Nanobody replacements and predicted binding to SufU

The target is the zinc-dependent sulfurtransferase SufU from bacteria.

Target sequence: MSTAETDLYQELVVDHKRAPRNFGTLPAPTHHARGHNPQCGDDLSVELCVEQGCLKGIRFNGQGCAICIASASMMTEAVKGREVEFATQLQQRFRAVITGQLEPEEAQLGKLVSLAGVRRYPSRVKCALLGWHALMHALTDPADAPAVSTEPTESTPTNTP

Starting nanobody, numbered sequentially along the chain: QLQLVETGGGLVKPGGSLRLSCVVSGFTLSDYAMAWVRQAPGKELEWVSTIFRGGGATHYEDSVRGRFTISTDNAKNTLYLQMSSLKPEDTAVYYCARVYRDDDGFEFVYVPWGQGTQVTVSS

A model of the two together, with the target as the first chain:
Amino acid sequence: MSTAETDLYQELVVDHKRAPRNFGTLPAPTHHARGHNPQCGDDLSVELCVEQGCLKGIRFNGQGCAICIASASMMTEAVKGREVEFATQLQQRFRAVITGQLEPEEAQLGKLVSLAGVRRYPSRVKCALLGWHALMHALTDPADAPAVSTEPTESTPTNTP
Amino acid sequence: QLQLVETGGGLVKPGGSLRLSCVVSGFTLSDYAMAWVRQAPGKELEWVSTIFRGGGATHYEDSVRGRFTISTDNAKNTLYLQMSSLKPEDTAVYYCARVYRDDDGFEFVYVPWGQGTQVTVSS
């Protein structure tokens, strides 16, 4: 950690790194996915119990830097018990703030505003988003799904657009 | 290989109802998030609704919330859009689409592979 980044470690971020909320596994998850950042070694998994449009349960597990762990912890706390729609919208607002597209005071981030400073450190943006990436993956694709939607290999059949 | 076939469109009066169907082949529908998108004459493609993996969570564009219901029948590998309280501004070609994530994995991308089905709401 460089001295230039010391402003990222607000009391709330340190608290969530030291005592992550919803850490562990669920007994009967309906969805799961893993997020892995090979550049820094951050490695998280997320498990969800989705019932009647709501995240009835959410847990995360794994290891990573303080920003990665704190962001995942705050994510689970913010979205647990909420509608999946709320979680996807919150992810969009959070991403917009930490990438500089939206001002923090306009975004209604709650405790996640403590991570807004990440926008000044592009190398930390991936850390802050890793848990959110795993959440979005769990909602859209199987954990072992083939490579991304842009697989336009020569073997791809021609379709009528 | 991937094929999405939309049916169920037609002409309906304001306040009426339609159910659109999308028969999917080339993948198991319940393994992926699916969406309906639409294109009104002279306008860009507009997202309407998403159903997430497993079918337990849905999301709607504000103008259709409370009027449209997205659902699936996994045994038939078919996606539905039940439309009620239809308005003239709902007039469009409706496409079903598989939901993808963009290159960074954070935004949804919708790819309508079928020919669509025309919905016209008119007196």
């Amino acid at each position: 950690m460089s001295t230039a980044e010391t402003d990222l470690y607000q009391e709330l971020v340190v608290d969530h790194k030291r005592a992550p909320r919803n850490f562990g596994t669920l007994p009967a998850p309906t969805h799961h996915a893993r997020g892995h950042n090979p550049q820094c070694g951050d490695d998280l998994s997320v498990e969800l119990c989705v019932e009647q449009g709501c995240l009835k349960g959410i847990r995360f597990n794994g290891q990573g830097c303080a920003i990665c762990i704190a962001s995942a912890s705050m994510m689970t706390e913010a979205v647990k018990g909420r509608e999946v729609e709320f979680a996807t919208q919150l992810q969009q607002r959070f991403r917009a703030v930490i990438t500089g597209q939206l001002e923090p005071e306009e975004a209604q981030l709650g405790k996640l505003v403590s991570l807004a400073g990440v926008r000044r450190y592009p190398s930390r943006v991936k850390c802050a988003l890793l848990g959110w990436h795993a959440l979005m993956h769990a909602l859209t694709d199987p954990a072992d799904a083939p490579a991304v939607s842009t697989e336009p290999t020569e073997s791809t059949p021609t379709n009528t657009p | 290989q991937l094929q999405l076939v939309e049916t169920g469109g037609g002409l309906v009066k304001p306040g009426g109802s339609l159910r659109l169907s999308c028969v999917v082949s080339g993948f198991t529908l319940s393994d992926y998030a699916m969406a309906w998108v639409r294109q009104a004459p002279g306008k860009e493609l507009e997202w309407v609704s998403t159903i997430f993996r497993g079918g337990g969570a849905t999301h709607y564009e504000d103008s259709v919330r409370g009027r449209f219901t997205i659902s699936t029948d996994n045994a038939k590998n078919t996606l539905y859009l039940q439309m009620s309280s239809l308005k003239p501004e709902d007039t469009a070609v409706y496409y079903c689409a598989r939901v993808y994530r963009d290159d960074d994995g954070f935004e949804f991308v919708y790819v309508p592979w079928g020919q669509g089905t025309q919905v016209t709401v008119s007196s």

All structures and effects described here come from computation, not from experiment.

How is the thermodynamic favourability of binding affected by A to S at position 33? It is predicted to fall sharply. In CDR1, the binder's A33 rests against target T140, and their backbones share a hydrogen bond. The mutant cannot be placed reliably on the target, which suggests that a hydroxyl suits this spot poorly. The starting design remains the template, the best design so far.

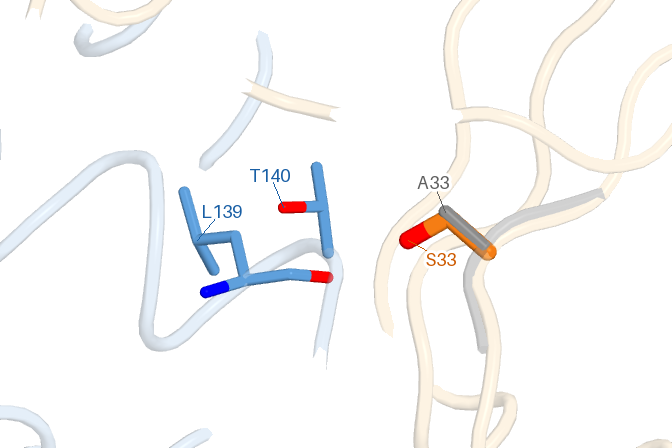
A to S at position 33, overlaid on the template's pose, with the old side chain gray, the new one orange and target L139 and T140 blue. Only one of the repeated predictions is pictured each time, with dashes for its possible hydrogen bonds; a bond that most other predictions lack is treated as absent in the text.

Does D to N at position 31, with D to E at position 102, weaken or strengthen the binder's grip? It greatly weakens the predicted grip. Binder D31 in CDR1 only grazes target T140, D141 and P142, while D102 in CDR3 has no lasting partner. These sparse contacts do not explain why the mutant lacks a dependable pose. Neither replacement is kept.

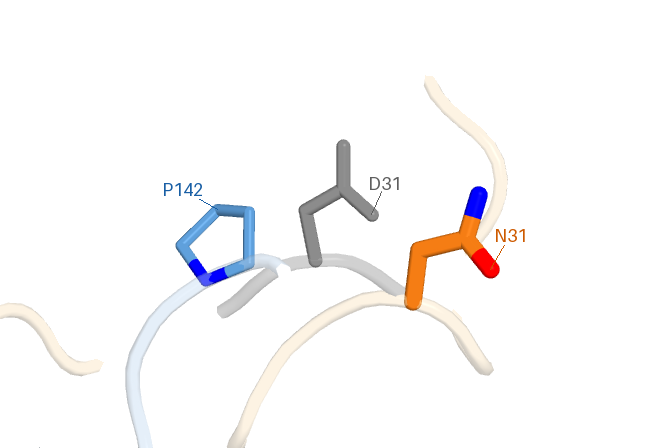
D to N at position 31, beside target P142.

What does F to S at position 106 do to the strength of the complex? It weakens the modelled complex. The binder's F106, in CDR3, lies against target R95 and L129, and its backbone hydrogen-bonds to target Q91. With serine the binding arrangement becomes uncertain, plausibly because a small polar group cannot supply that nonpolar surface. The template keeps F106.

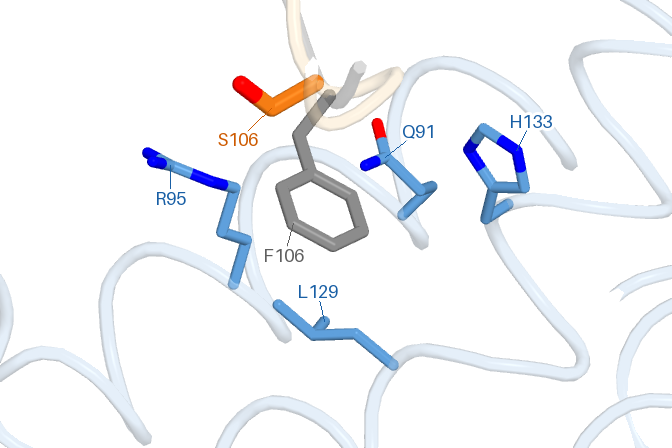
F to S at position 106, with target Q91, R95, L129 and H133.

After G to S at position 56 and Y to P at position 100, does the nanobody bind more or less avidly? Far less avidly, the prediction suggests. Binder G56 in CDR2 shares a backbone hydrogen bond with target G53, whereas Y100 in CDR3 makes no consistent contact. The mutant has no clear pose and is set aside. Proline may distort CDR3, but its effect cannot be separated from serine's.

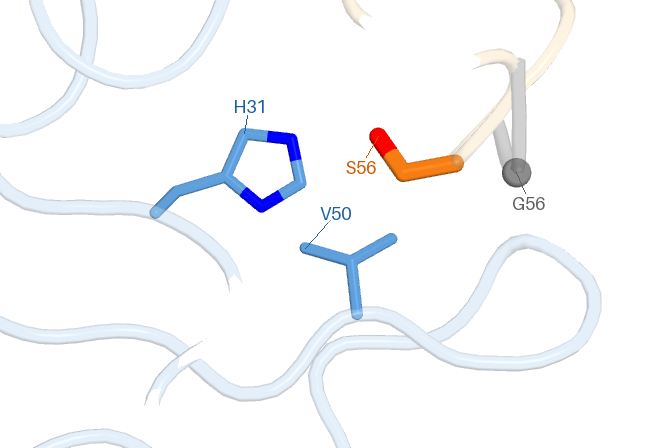
G to S at position 56, overlaid on the template's pose near target H31 and V50.

How does F to L at position 52 affect the favourability of binding? Predicted favourability drops steeply. In CDR2, the binder's F52 meets a largely nonpolar patch formed by target V84, T88 and L139. Leucine is also hydrophobic, yet it yields no convincing complex, so the ring's size or flat shape probably matters. F52 stays.

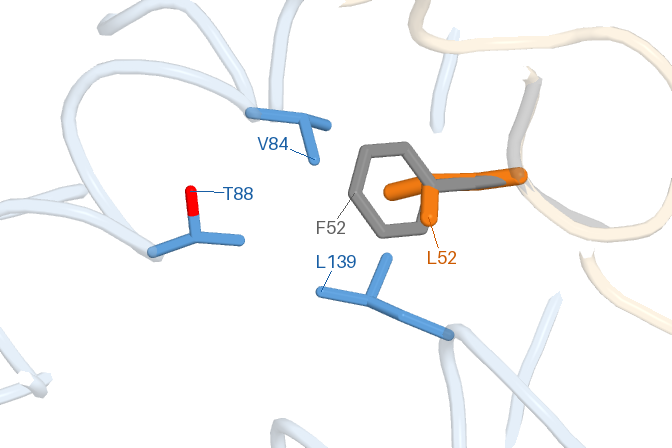
F to L at position 52, overlaid on the template's pose beside target V84, T88 and L139.

Does pairing F to L at position 52 with Y to R at position 100 loosen or tighten the grip? It is predicted to loosen it greatly. The ring that covers target V84, T88 and L139 is again missing, and no reliable pose emerges. Arginine, replacing a binder tyrosine with no regular partner, fails to compensate, and the template is unchanged.

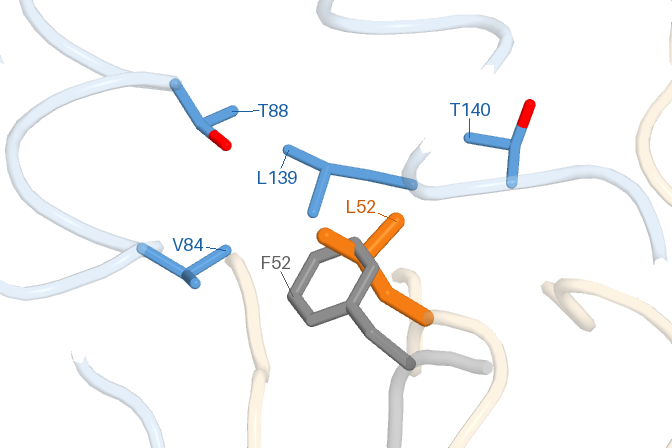
F to L at position 52, with target V84, T88, L139 and T140.

What do H to N at position 59 and F to Y at position 108 do to the strength of the complex? They are expected to weaken it. Binder H59 in CDR2 hydrogen-bonds to target E85 and Q89, and F108 in CDR3 touches target M136 and T140. Asparagine may fall short, or the added hydroxyl may fit poorly, but the mutant's placement is too uncertain to tell. Both are dropped.

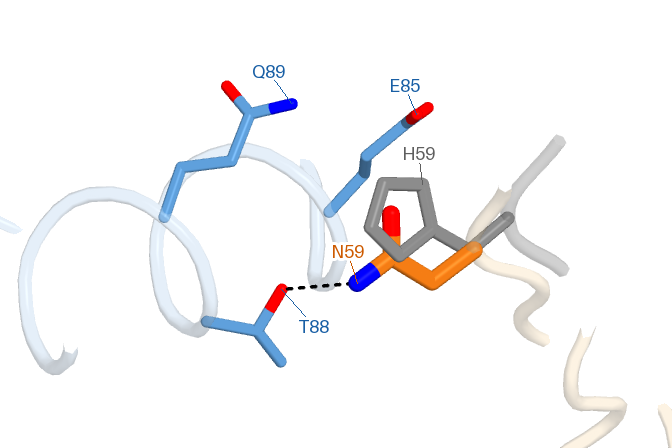
H to N at position 59, with target E85, T88 and Q89.

After G to A at position 56, is binding more or less avid? More avid, by prediction. The binder's A56 keeps the backbone hydrogen bond to target G53 and adds contact with target V50. Nearby, binder F52 trades target T88 for T140. A methyl group meeting a nonpolar valine is a likely source of the gain, and this mutant becomes the template.

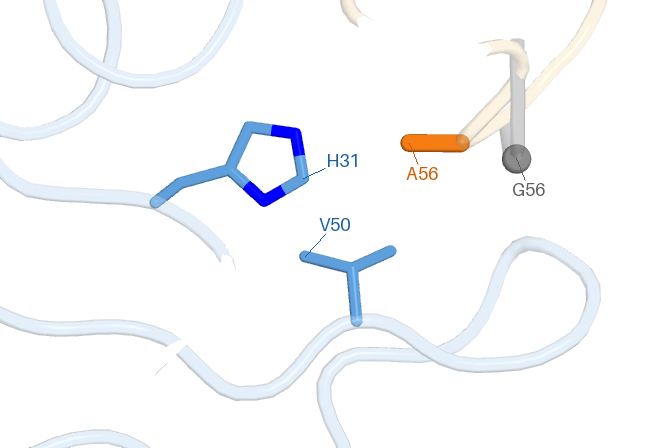
G to A at position 56, with target H31 and V50.

How is the favourability of binding affected by A to G at position 33 plus H to Y at position 59? It goes far down in the model, leaving no trustworthy pose. In the template, A33 touches target T140, while H59 lies against target V84, E85 and T88. Glycine removes a methyl group and frees the backbone, and tyrosine adds bulk, so either could contribute. Neither is carried forward.

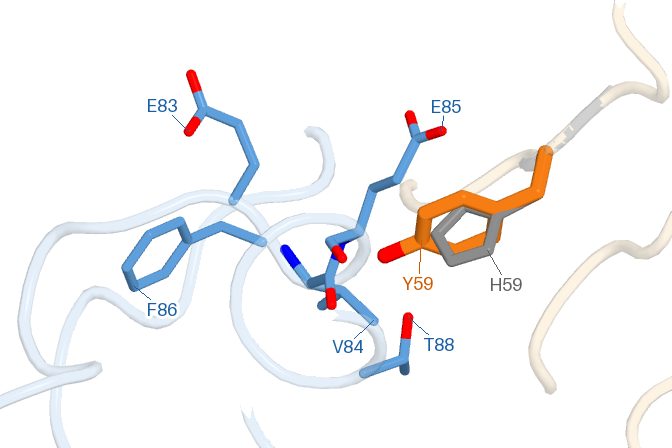
H to Y at position 59, overlaid on the template's pose near target V84, E85 and T88.

Does Y to R at position 100, with D to K at position 102, weaken or strengthen the grip? It greatly strengthens the predicted grip. Binder Y100 touches target V148 in this template. R100 keeps that contact, forms a salt bridge with target D141 and hydrogen-bonds to the backbone of target P146. Binder K102, like the aspartate before it, only brushes the target, but its neighbours R101 and D103 gain backbone hydrogen bonds with target V148. Added positive charge plausibly suits this acidic stretch, though neither replacement can take sole credit. Both enter the template.

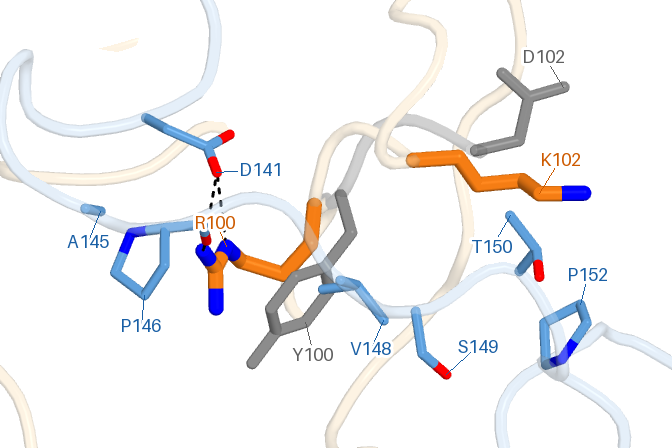
Y to R at position 100 and D to K at position 102, with target D141, P146, V148 and T150.

What do R to G at position 100 and D to M at position 103 do to the strength of the complex? Nothing notable is predicted. Binder G100 loses the arginine's contacts, and M103 exchanges a backbone hydrogen bond with target V148 for packing against V148 and S149. Binder R101 picks up a salt bridge to target D141, which may offset the loss. The template stands.

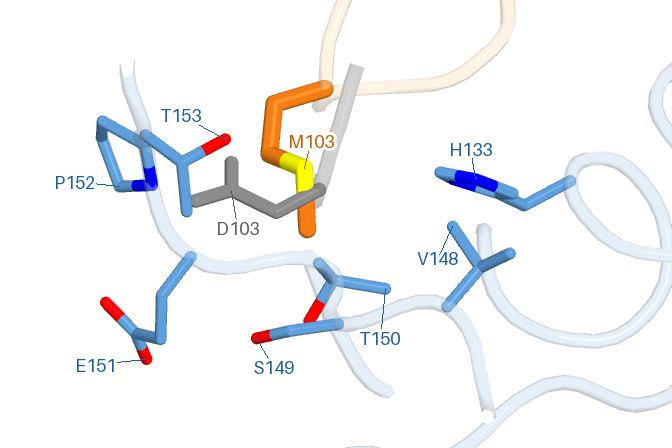
D to M at position 103, with target H133, V148, S149 and T150.

After F to L at position 52 and A to F at position 56, does the nanobody bind more or less avidly? Much less avidly, as modelled. The template's F52 contacts target V84, L139 and T140, and its A56 sits against target V50. The mutant finds no settled pose and is discarded. A ring at position 56 may crowd the site, but leucine at 52 could account for the loss alone.

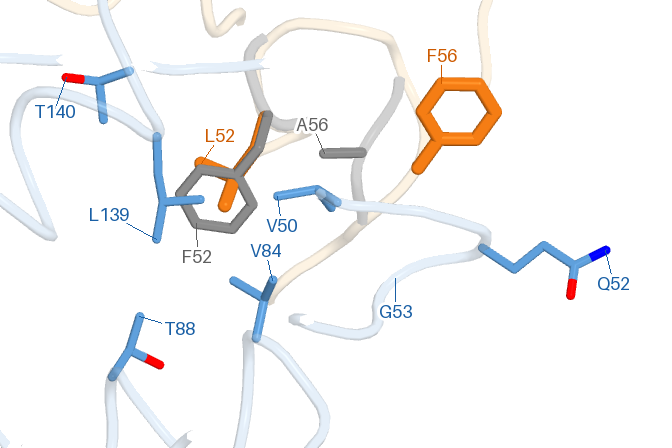
F to L at position 52 and A to F at position 56, with target V50, G53, V84 and L139.

How is the favourability of binding affected by R to S at position 101 and F to L at position 108? It is predicted to go up. In CDR3, S101 still touches target H137 and keeps a backbone hydrogen bond to target D141, but gives up arginine's other contacts. Binder L108 holds on to target M136 and trades T140 for P161. Elsewhere, binder D31, Y32 and W47 gain contact with target P142, A145 and T160, respectively. Smaller side chains may let the surfaces settle together, although their separate effects are unknown. This mutant becomes the template.

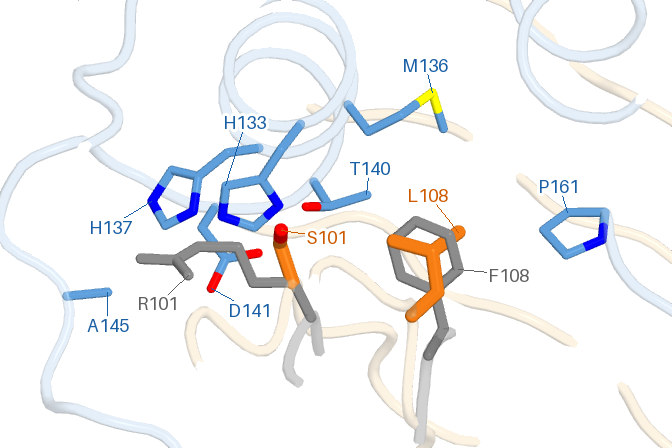
R to S at position 101 and F to L at position 108, with target M136, H137, D141 and P161.

Does H to Y at position 59 alone weaken or strengthen the grip? Neither, as the computed grip is essentially unchanged. Binder H59 touches target V84, E85 and T88 and hydrogen-bonds to the E85 backbone. Tyrosine loses that bond but lies against target E85, T88 and Q89, apparently an even exchange. H59 is retained.

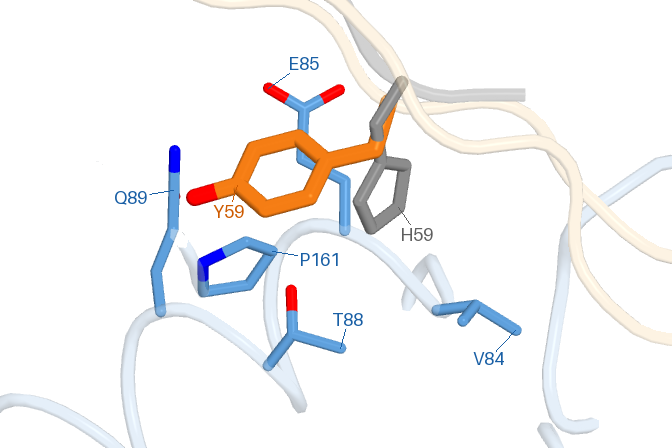
H to Y at position 59, with target V84, E85, T88 and Q89.

What does F to L at position 52, combined with H to Y at position 59, do to the complex? It lowers its predicted strength. Binder L52 reaches only target L139, losing V84 and T140, while Y59 touches target E85 and hydrogen-bonds to T88. Binder A56 loses its contacts too, and framework R65 loses its salt bridge to target E85. Since tyrosine alone is tolerated, leucine is the likelier cause. The pair is not kept.

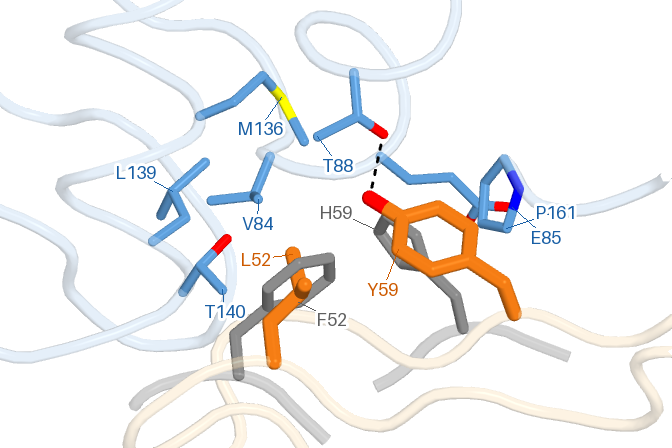
H to Y at position 59 and F to L at position 52, with target V84, E85, T88 and L139.

After F to Y at position 52, is binding more or less avid? Apparently neither, since predicted binding looks much the same. The binder's Y52 lets go of target T140 but still spans V84 and L139, supporting the idea that this patch favours an aromatic ring. The template keeps phenylalanine.

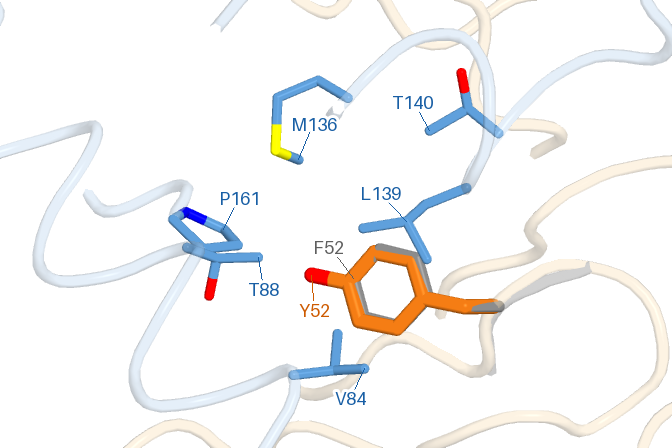
F to Y at position 52, with target V84, L139 and T140.

How is the favourability of binding affected by K to G at position 102 and F to L at position 106? It is about the same in the model. Binder position 102 stays peripheral with either residue. Binder F106 lies against target K126, L129, L130 and H133, whereas L106 meets target R95 and L129. Leucine seems to preserve enough nonpolar contact, perhaps helped by new hydrogen bonds from binder R53 and S101. Neither replacement is adopted.

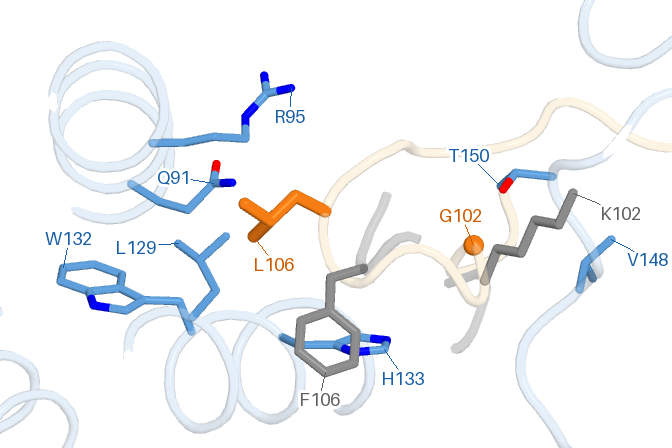
F to L at position 106 and K to G at position 102, with target R95, L129, H133 and V148.

The best design overall carries A56, R100, S101, K102 and L108, and is predicted to bind far better than the starting nanobody, with a confidently modelled interface.

Final sequence: QLQLVETGGGLVKPGGSLRLSCVVSGFTLSDYAMAWVRQAPGKELEWVSTIFRGGAATHYEDSVRGRFTISTDNAKNTLYLQMSSLKPEDTAVYYCARVRSKDDGFELVYVPWGQGTQVTVSS

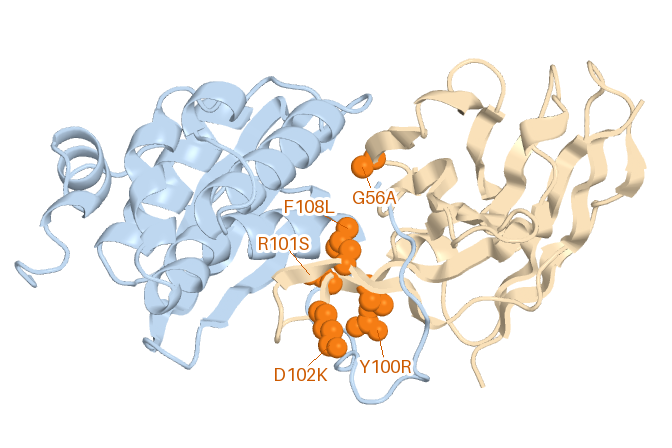
The whole final complex, with the target pale blue, the binder pale orange and side chains that differ from the start as orange spheres.

The predictions favour a binder whose CDR2 has an aromatic ring at position 52, spanning target V84 and L139, and an alanine at 56 against target V50. Histidine or tyrosine serves at binder position 59, beside target E85. In CDR1, they favour alanine at 33 against target T140.

In CDR3, they favour a sizeable hydrophobic residue at 106 near target L129, and serine at 101 paired with leucine at 108, against target H137 and M136. Arginine at 100 with lysine at 102 suits the target loop from D141 to V148, although an arginine at binder position 101 can apparently take over the salt bridge.

The clearest things to avoid in the binder are leucine at 52 and serine at 33 or 106. Glycine at 33, serine or phenylalanine at 56 and proline at 100 are also suspect, though each appears only alongside another replacement. Even conservative pairs, N31 with E102 or N59 with Y108, are predicted to weaken binding.